Mutating a Minibinder Against SufE, Trial by Trial

The target is the bacterial Fe-S metabolism protein SufE.

Target sequence: MTLSEKRDALVETFTLLPDDEERFRHLLTLGRRYAALDARYHTDDRLLPGCISRLWLQPELRDGRCYFHMDADAQISKGIAALMCDFYNGETPADILATEPDFLAEVGLPQALSANRSNALASLRRYIKAFAQSCLQPASA

Starting binder, 65 residues: SFEEILRNGTAEEILTFAFRLLRERKPDPPDSAEAALDRLDPFLASDDRGKAAEILEEFYRRVRQ

Predicted starting complex, target first:
Amino acid sequence: MTLSEKRDALVETFTLLPDDEERFRHLLTLGRRYAALDARYHTDDRLLPGCISRLWLQPELRDGRCYFHMDADAQISKGIAALMCDFYNGETPADILATEPDFLAEVGLPQALSANRSNALASLRRYIKAFAQSCLQPASA
Amino acid sequence: SFEEILRNGTAEEILTFAFRLLRERKPDPPDSAEAALDRLDPFLASDDRGKAAEILEEFYRRVRQ
């Protein structure tokens, strides 16, 4: 499935839900699909900077594709992060770098969830792009 | 009901109730609704129901006035 097809599928999933409460429930369900990281991985160097809630990330390059394992101390934050991670997981570094997460404006998340979350989403985007970039650099690192 | 959700609700049920309350009422400044969810969510994740109940009760009172 291409990133364009994943974007369309994510947008369709949310827009087919009957109201904002069902969209909110679905968001929480996405977060619950991410297994909690073992407590030993709740370390400061895994925390996403600039977030009010704690969000831990563990990226992995496997078979030329990026995977973002994630945990959070708040379910709403976890769900929003899961939406971003679901979009990019299993994609090549080049495709991640080439593709912006513009679907977030289209999924119709309630305004009550969006304004304070934009800083966390921007930080998460930067983290994901930085990891993908590091995967494309020569083995000088 | 509010009391039943507080006493017996799962974290998801409590967050969903709070979200409905925000949607049905105008919070004072718009950012206060988002701040209320942000205050509540971590205490539910840590299973601190006493603190979560205090926050939800304060918010419920303010929204219903």

The structures and the binding effects described here are all computed, not measured, and could be wrong.

Trial 1 makes two mutations in the starting design, F19K+A45L. The pair is predicted to be damaging, so the starting design remains the best design so far. F19, in the binder's helix 2, lies against D20, E21, F24 and P110 of the target, while A45, in helix 3, rests on target D73. With both changed, the model no longer places the binder reliably. A likely factor is that lysine gives up the aromatic ring that faced target F24, though A45L may contribute.

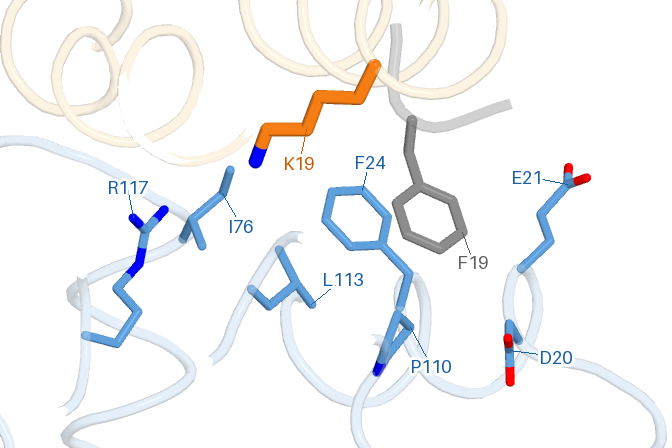
Close-up of F19K near target D20, E21, F24 and P110, with the variant laid onto the earlier pose; the old side chain is gray, the new one orange and the target's residues blue. These views use one predicted model apiece and draw its polar contacts as dashes; a bond that most other predictions lack is treated as absent in the text.

Trial 2 returns to the same position with F19D and adds A35Q in helix 3. It comes out behind in the prediction, and neither mutation is kept. A35 only grazes target N116, whereas F19 has the broad contact described above. Again no trustworthy placement emerges. Aspartate is small and charged, so it probably cannot replace phenylalanine's greasy surface, but the two mutations are not separated.

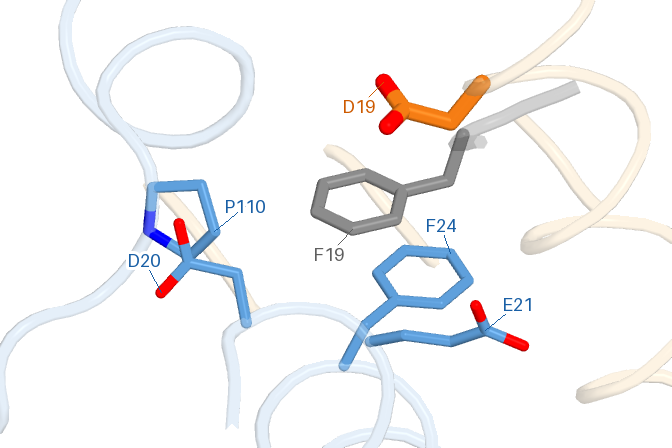
Close-up of F19D near target D20, E21, F24 and P110, with the variant laid onto the earlier pose.

Trial 3 combines E12Q+R20Y, both in helix 2. The prediction is deleterious, and the best design so far does not change. Before the change, E12 touches target L28 and forms a salt bridge with target R32, and R20 pairs in the same way with target E21. Both mutations remove a charge that faces an opposite one, which may be why the modelled complex becomes uncertain.

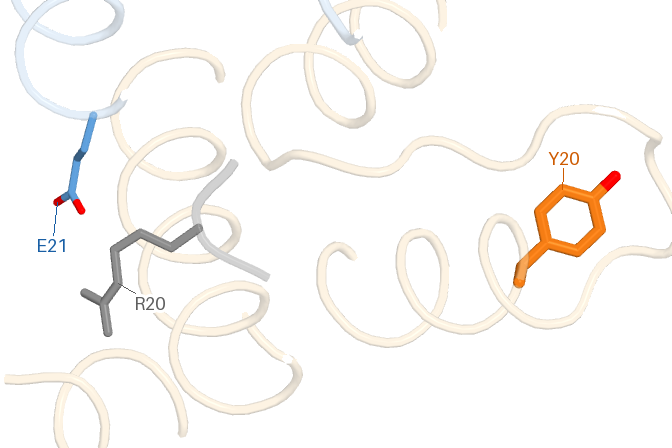
Close-up of R20Y near target E21, with the variant laid onto the earlier pose.

Trial 4 brings three mutations, L15M+F19N+E34R. Together they are predicted to be damaging and are dropped. L15 sits among target F24, L28, Q75 and I76; F19 keeps its place near F24 and P110; and E34, in helix 3, contacts target A112, A115 and N116. The variant has no dependable pose. Polar asparagine is a poor stand-in for phenylalanine, but the trial cannot say which mutation matters most.

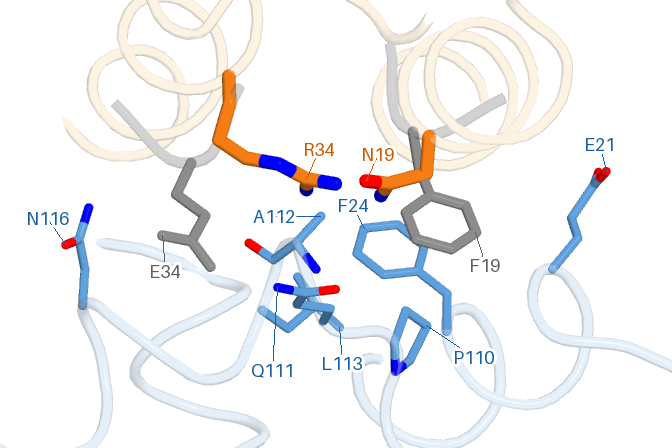
Close-up of F19N and E34R near target F24, P110, A112 and N116, with the variant laid onto the earlier pose.

Trial 5 tests R20H+R23P+L37E. It falls behind in the prediction, so the starting design still stands. R20 holds its salt bridge with target E21, R23 merely brushes target D20 and E21, and L37 lies on target I76. The model loses confidence in the placement. Proline tends to disrupt a helix, and glutamate puts a charge beside a hydrophobic isoleucine; either could contribute.

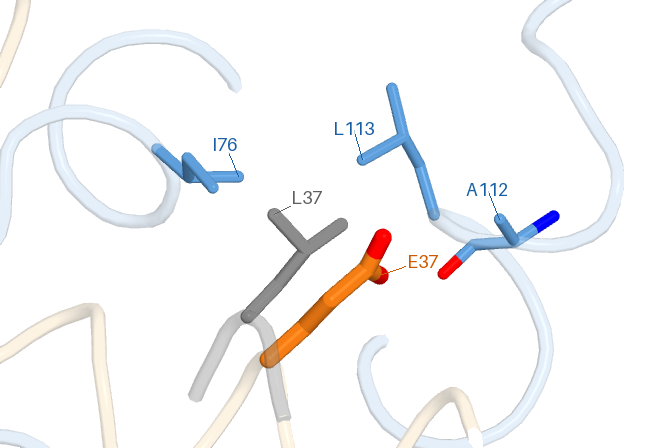
Close-up of L37E near target I76, A112 and L113, with the variant laid onto the earlier pose.

Trial 6 applies T16I+R23L+P42D. This set is predicted to be strongly advantageous, and it becomes the best design so far. T16 had touched target E21 and R25; I16 instead reaches F24, R25 and L28. L23 now settles against target D20 and E21, and D42 lightly touches I52, S53 and A74. E12 and L15 both give up their contact with L28. The extra greasy surface in helix 2 plausibly helps, but no single mutation can take the credit.

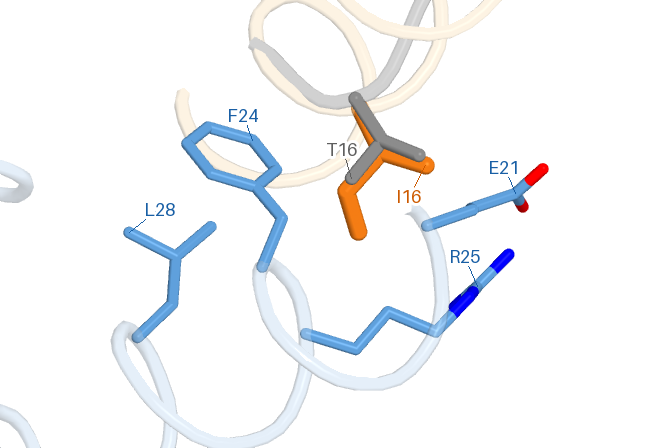
Close-up of T16I near target E21, F24, R25 and L28.

Trial 7 changes three helix 2 residues of the new best, I14K+F17Y+L22V. It is predicted to be deleterious and is not carried forward. None of the three positions has a steady contact with the target, before or after. Elsewhere, E12 regains target L28 and A45 loses target A74. These small shifts do not explain the result; the mutations may instead disturb the binder's own packing.

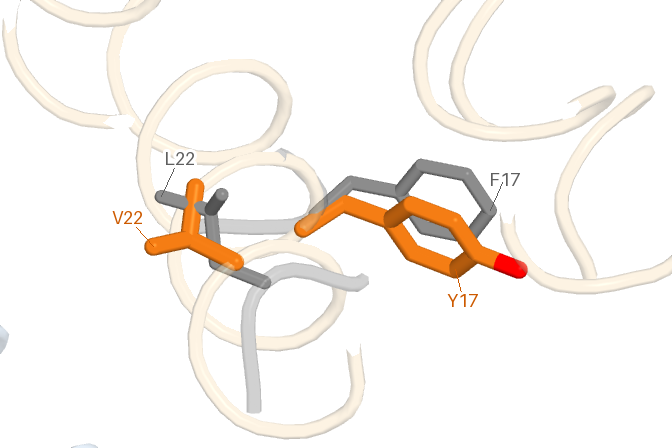
Close-up of L22V and F17Y, with no target residue close enough to be drawn.

Trial 8 pairs A11L with D41N. The prediction turns sharply against it, and the best design so far is kept. A11 only skims target Q75. D41, in helix 3, touches target A74, Q75 and I76, and its side chain hydrogen-bonds to the backbone of Q75 and I76. No reliable pose remains. Asparagine is close to aspartate in size but lacks its negative charge, so charge may matter here, though A11L could also be at fault.

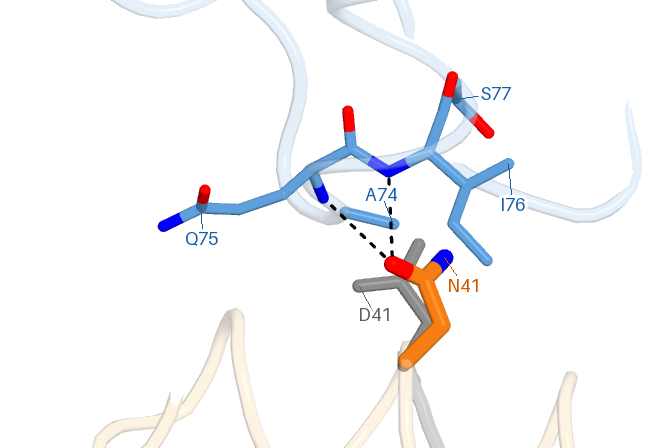
Close-up of D41N near target A74, Q75, I76 and S77.

Trial 9 introduces F19A+P30I+D38R. It is predicted to be strongly damaging and is discarded. The binder adopts a different pose. A19 keeps target F24 and meets I76, but loses D20, E21, P110 and L113. I30 trades target Q111 for A112 and S118. D38 had a salt bridge with target R117; R38 pairs with D73 instead and sits near the like-charged R54. Alanine's small size probably costs contact, but the changed pose blurs the comparison.

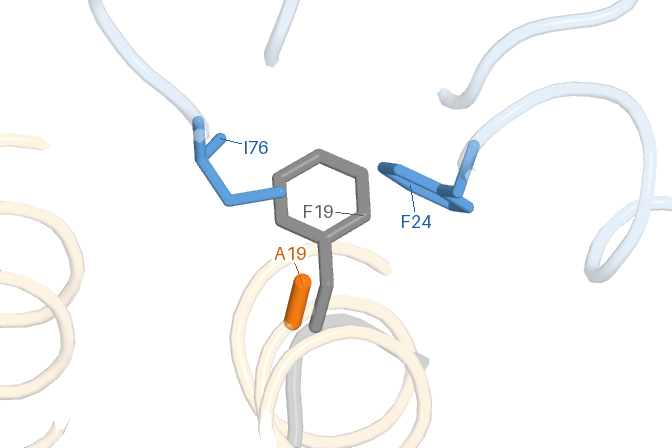
Close-up of F19A near target F24 and I76, with the old binder laid onto the new pose.

Trial 10 tries L15I+R20E+P30L. It comes out far behind in the prediction, leaving the best design so far in place. L15 contacts target F24, Q75 and I76, R20 pairs with target E21, and P30 touches target Q111. The new placement cannot be trusted. The clearest concern is R20E, which sets a negative charge against the negative E21.

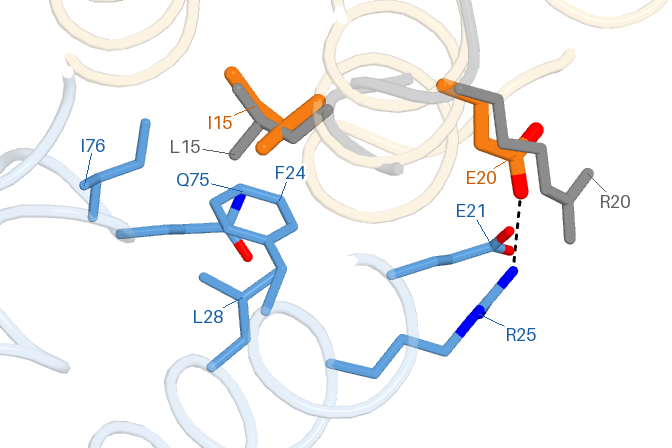
Close-up of L15I and R20E near target E21, F24, Q75 and I76.

Trial 11 combines L22V+E34A+A35E. The set is predicted to be beneficial, by a plain margin, and becomes the best design so far. V22 now grazes target A112, and E35 has no steady contact. A34 still touches A112 but gives up E34's contacts with A115 and N116, its hydrogen bonds to their backbone and its salt bridge with R117. The contacts therefore do not explain the gain. They do suggest that glutamate at 34 is dispensable in this combination.

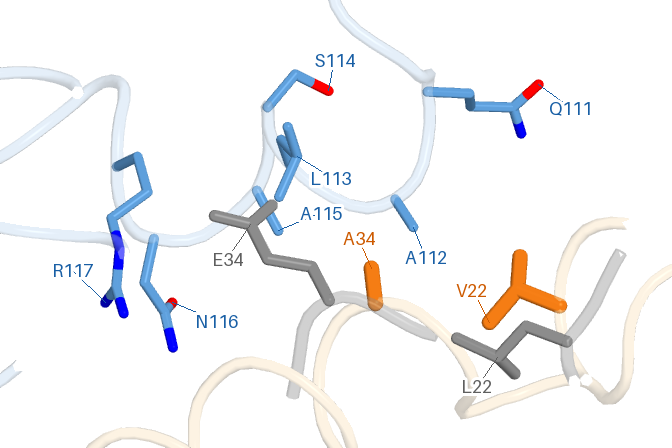
Close-up of E34A and L22V near target A112, A115, N116 and R117.

Trial 12 makes I16Q+D41M. It is predicted to be strongly deleterious, and both mutations are abandoned. I16 had lain on target F24, R25 and L28. D41 had hydrogen-bonded to the backbone of Q75, I76 and S77 and formed a salt bridge with R117. The model finds no firm pose. Glutamine is polar where the neighbors include greasy residues, and methionine cannot supply aspartate's charge, so either swap could hurt.

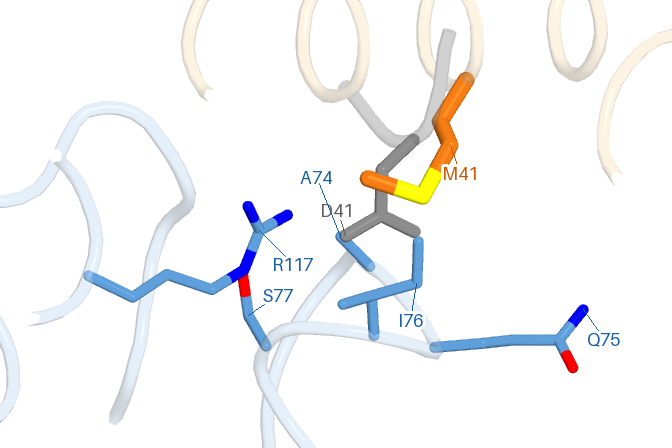
Close-up of D41M near target Q75, I76, S77 and R117.

Trial 13 tests I16L+R20H+D42T. The result is strongly damaging in the prediction, and the best design so far holds. L16 keeps target F24 and R25 but loses L28, which E12 picks up. H20 has no steady contact, so the salt bridge with E21 is gone, and L23 also leaves E21. T42 touches what D42 did. The missing charge pair is a plausible cause, not a proven one.

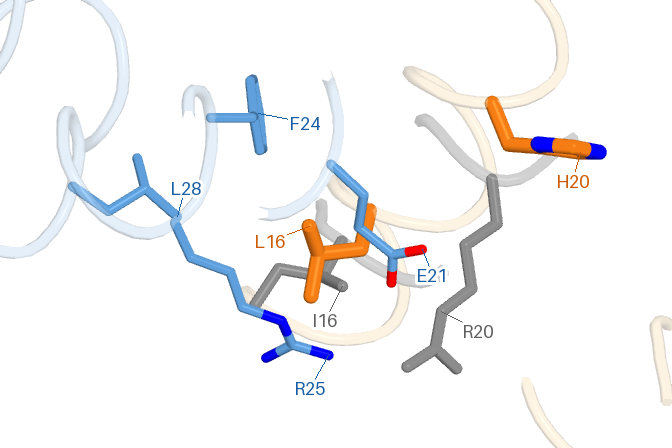
Close-up of I16L and R20H near target E21, F24, R25 and L28.

Trial 14 changes K26N+A45R. It is ranked far behind in the prediction and goes no further. K26, in the loop after helix 2, loses its salt bridge with target D20. R45 gains one with D73 but comes near the like-charged R54, while D41 loses its links to S77 and R117. Repulsion from R54 may offset the new pairing, though K26N could also be responsible.

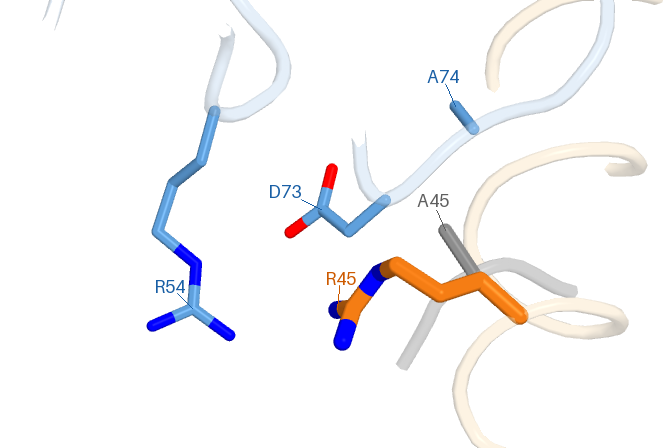
Close-up of A45R near target R54, D73 and A74.

Trial 15 brings F19A+D38N+A45V. It is predicted to be strongly deleterious, so nothing is retained. A19 keeps only target F24. N38 replaces a salt bridge with R117 by a hydrogen bond, and V45 holds the same neighbors as A45. V22 and L23 gain L113, and P30 gains A112, without rescuing the prediction. The lost bulk at 19 is a likely contributor.

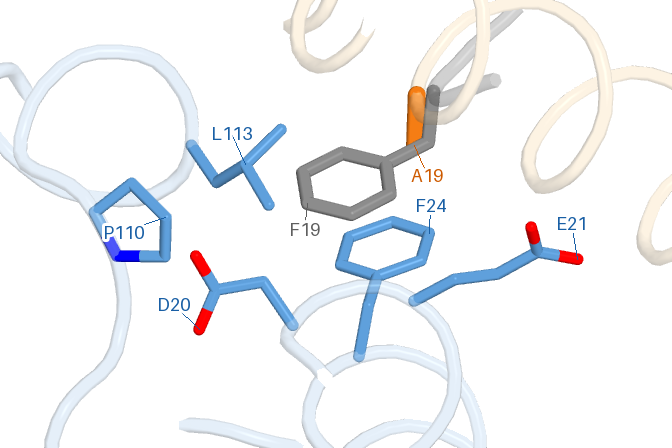
Close-up of F19A near target D20, E21, F24, P110 and L113.

Trial 16 makes R20K+L37Q. The pair is predicted to be strongly damaging and is set aside. K20 still touches target E21 and keeps a positive charge, but the salt bridge is no longer seen. Q37 only brushes target I76 and A112, where L37 had lain firmly on I76. A polar side chain probably suits that hydrophobic spot less well, but the two effects cannot be separated.

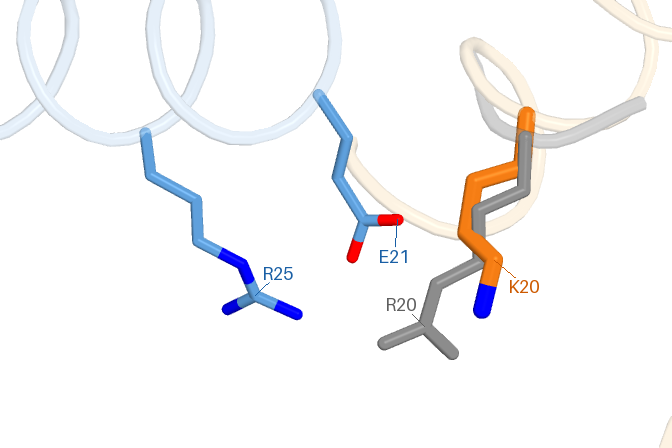
Close-up of R20K near target E21 and R25.

Trial 17 combines L15D+F19K+K26A. It falls far behind in the prediction, and the best design so far survives. L15 and F19 had both contacted target F24, and K26 had paired with D20. The variant gives no convincing placement. Two charged residues replace two hydrophobic ones around F24, which probably weakens the contact.

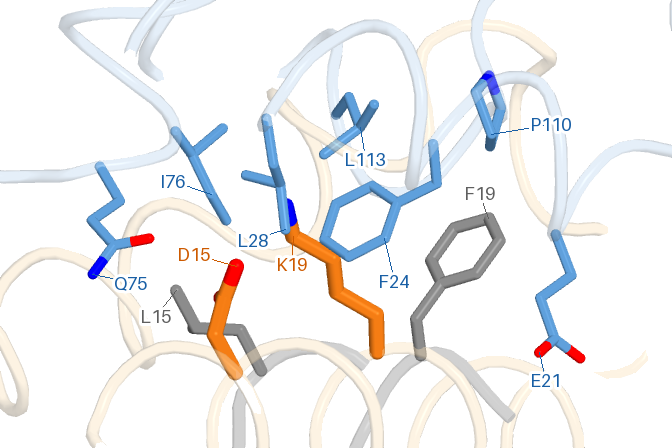
Close-up of F19K and L15D near target F24, Q75, I76 and P110, with the variant laid onto the earlier pose.

Trial 18 applies K26M+D42Y+A45S. It is predicted to be strongly deleterious and is rejected. The pose shifts. Y42 contacts target D20, F24, L27, I76 and A112, and S45 moves to L113 and S114, but K26's salt bridge is lost, L15 leaves I76 and L23 leaves E21. New contacts do not guarantee a better prediction when established ones are displaced.

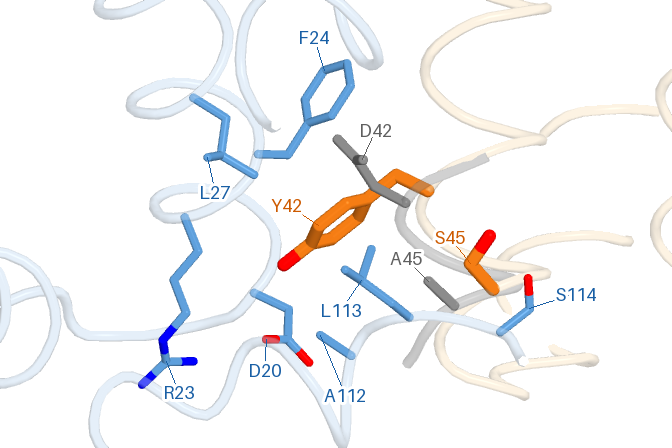
Close-up of D42Y and A45S near target F24, L27, A112 and S114, with the old binder laid onto the new pose.

Trial 19 tests P27D, in the loop after helix 2, with F59L in helix 4. The pair comes out ahead in the prediction and is carried forward. Neither residue steadily touches the target before or after. The one listed gain is elsewhere, where L37 now meets target A112. That is too little to explain the result.

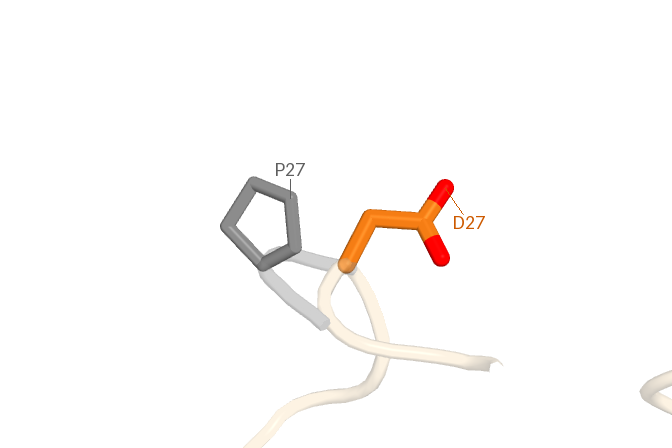
Close-up of P27D, with no target residue close enough to be drawn.

The overall best is the design from trial 19, predicted to be far better than the start. It carries T16I, L22V, R23L, P27D, E34A, A35E, P42D and F59L.

Final binder: SFEEILRNGTAEEILIFAFRLVLERKDDPPDSAAEALDRLDDFLASDDRGKAAEILEELYRRVRQ

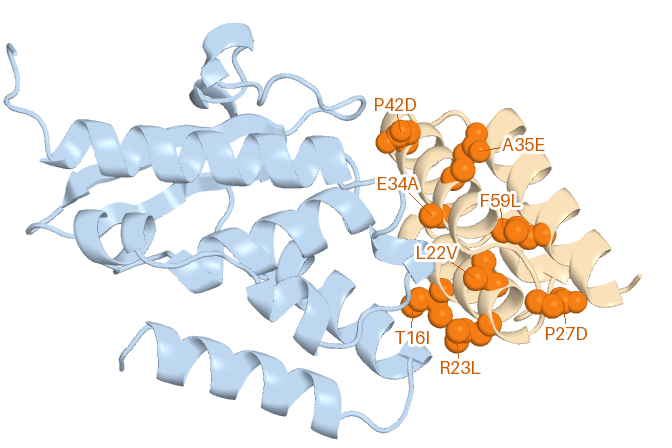
The whole final complex, with the target pale blue, the binder pale orange and the side chains that differ from the start shown as orange spheres.

What does this target want from a binder? The predictions favor a hydrophobic face on helix 2: L15, I16 and L23, with a large aromatic at F19, around target F24 and its neighbors. Lysine, aspartate, asparagine and alanine at 19 all lose, always alongside other mutations. Beside that face, R20 suits target E21; tyrosine, histidine, glutamate and even lysine all fall behind, again never tested alone.

On helix 3, the predictions favor keeping aspartate at 38 and 41, near target R117 and, for D41, the backbone of Q75 to S77. L37 is best left hydrophobic, and A45 small, although valine and serine there also sit in losing sets. P30 is safest unchanged, for reasons the contacts leave open. Alanine is acceptable at 34, where arginine appears in a losing set. K26 is less clear: every replacement loses in combination, yet its salt bridge is absent from the final predicted interface.

Above all, avoid putting polar or charged side chains into the greasy patch, removing or reversing the charges that face E21 and R117, or counting contacts as proof. Two of the three winning sets improve the prediction for reasons their contacts do not show, so testing their mutations singly would be the natural next step.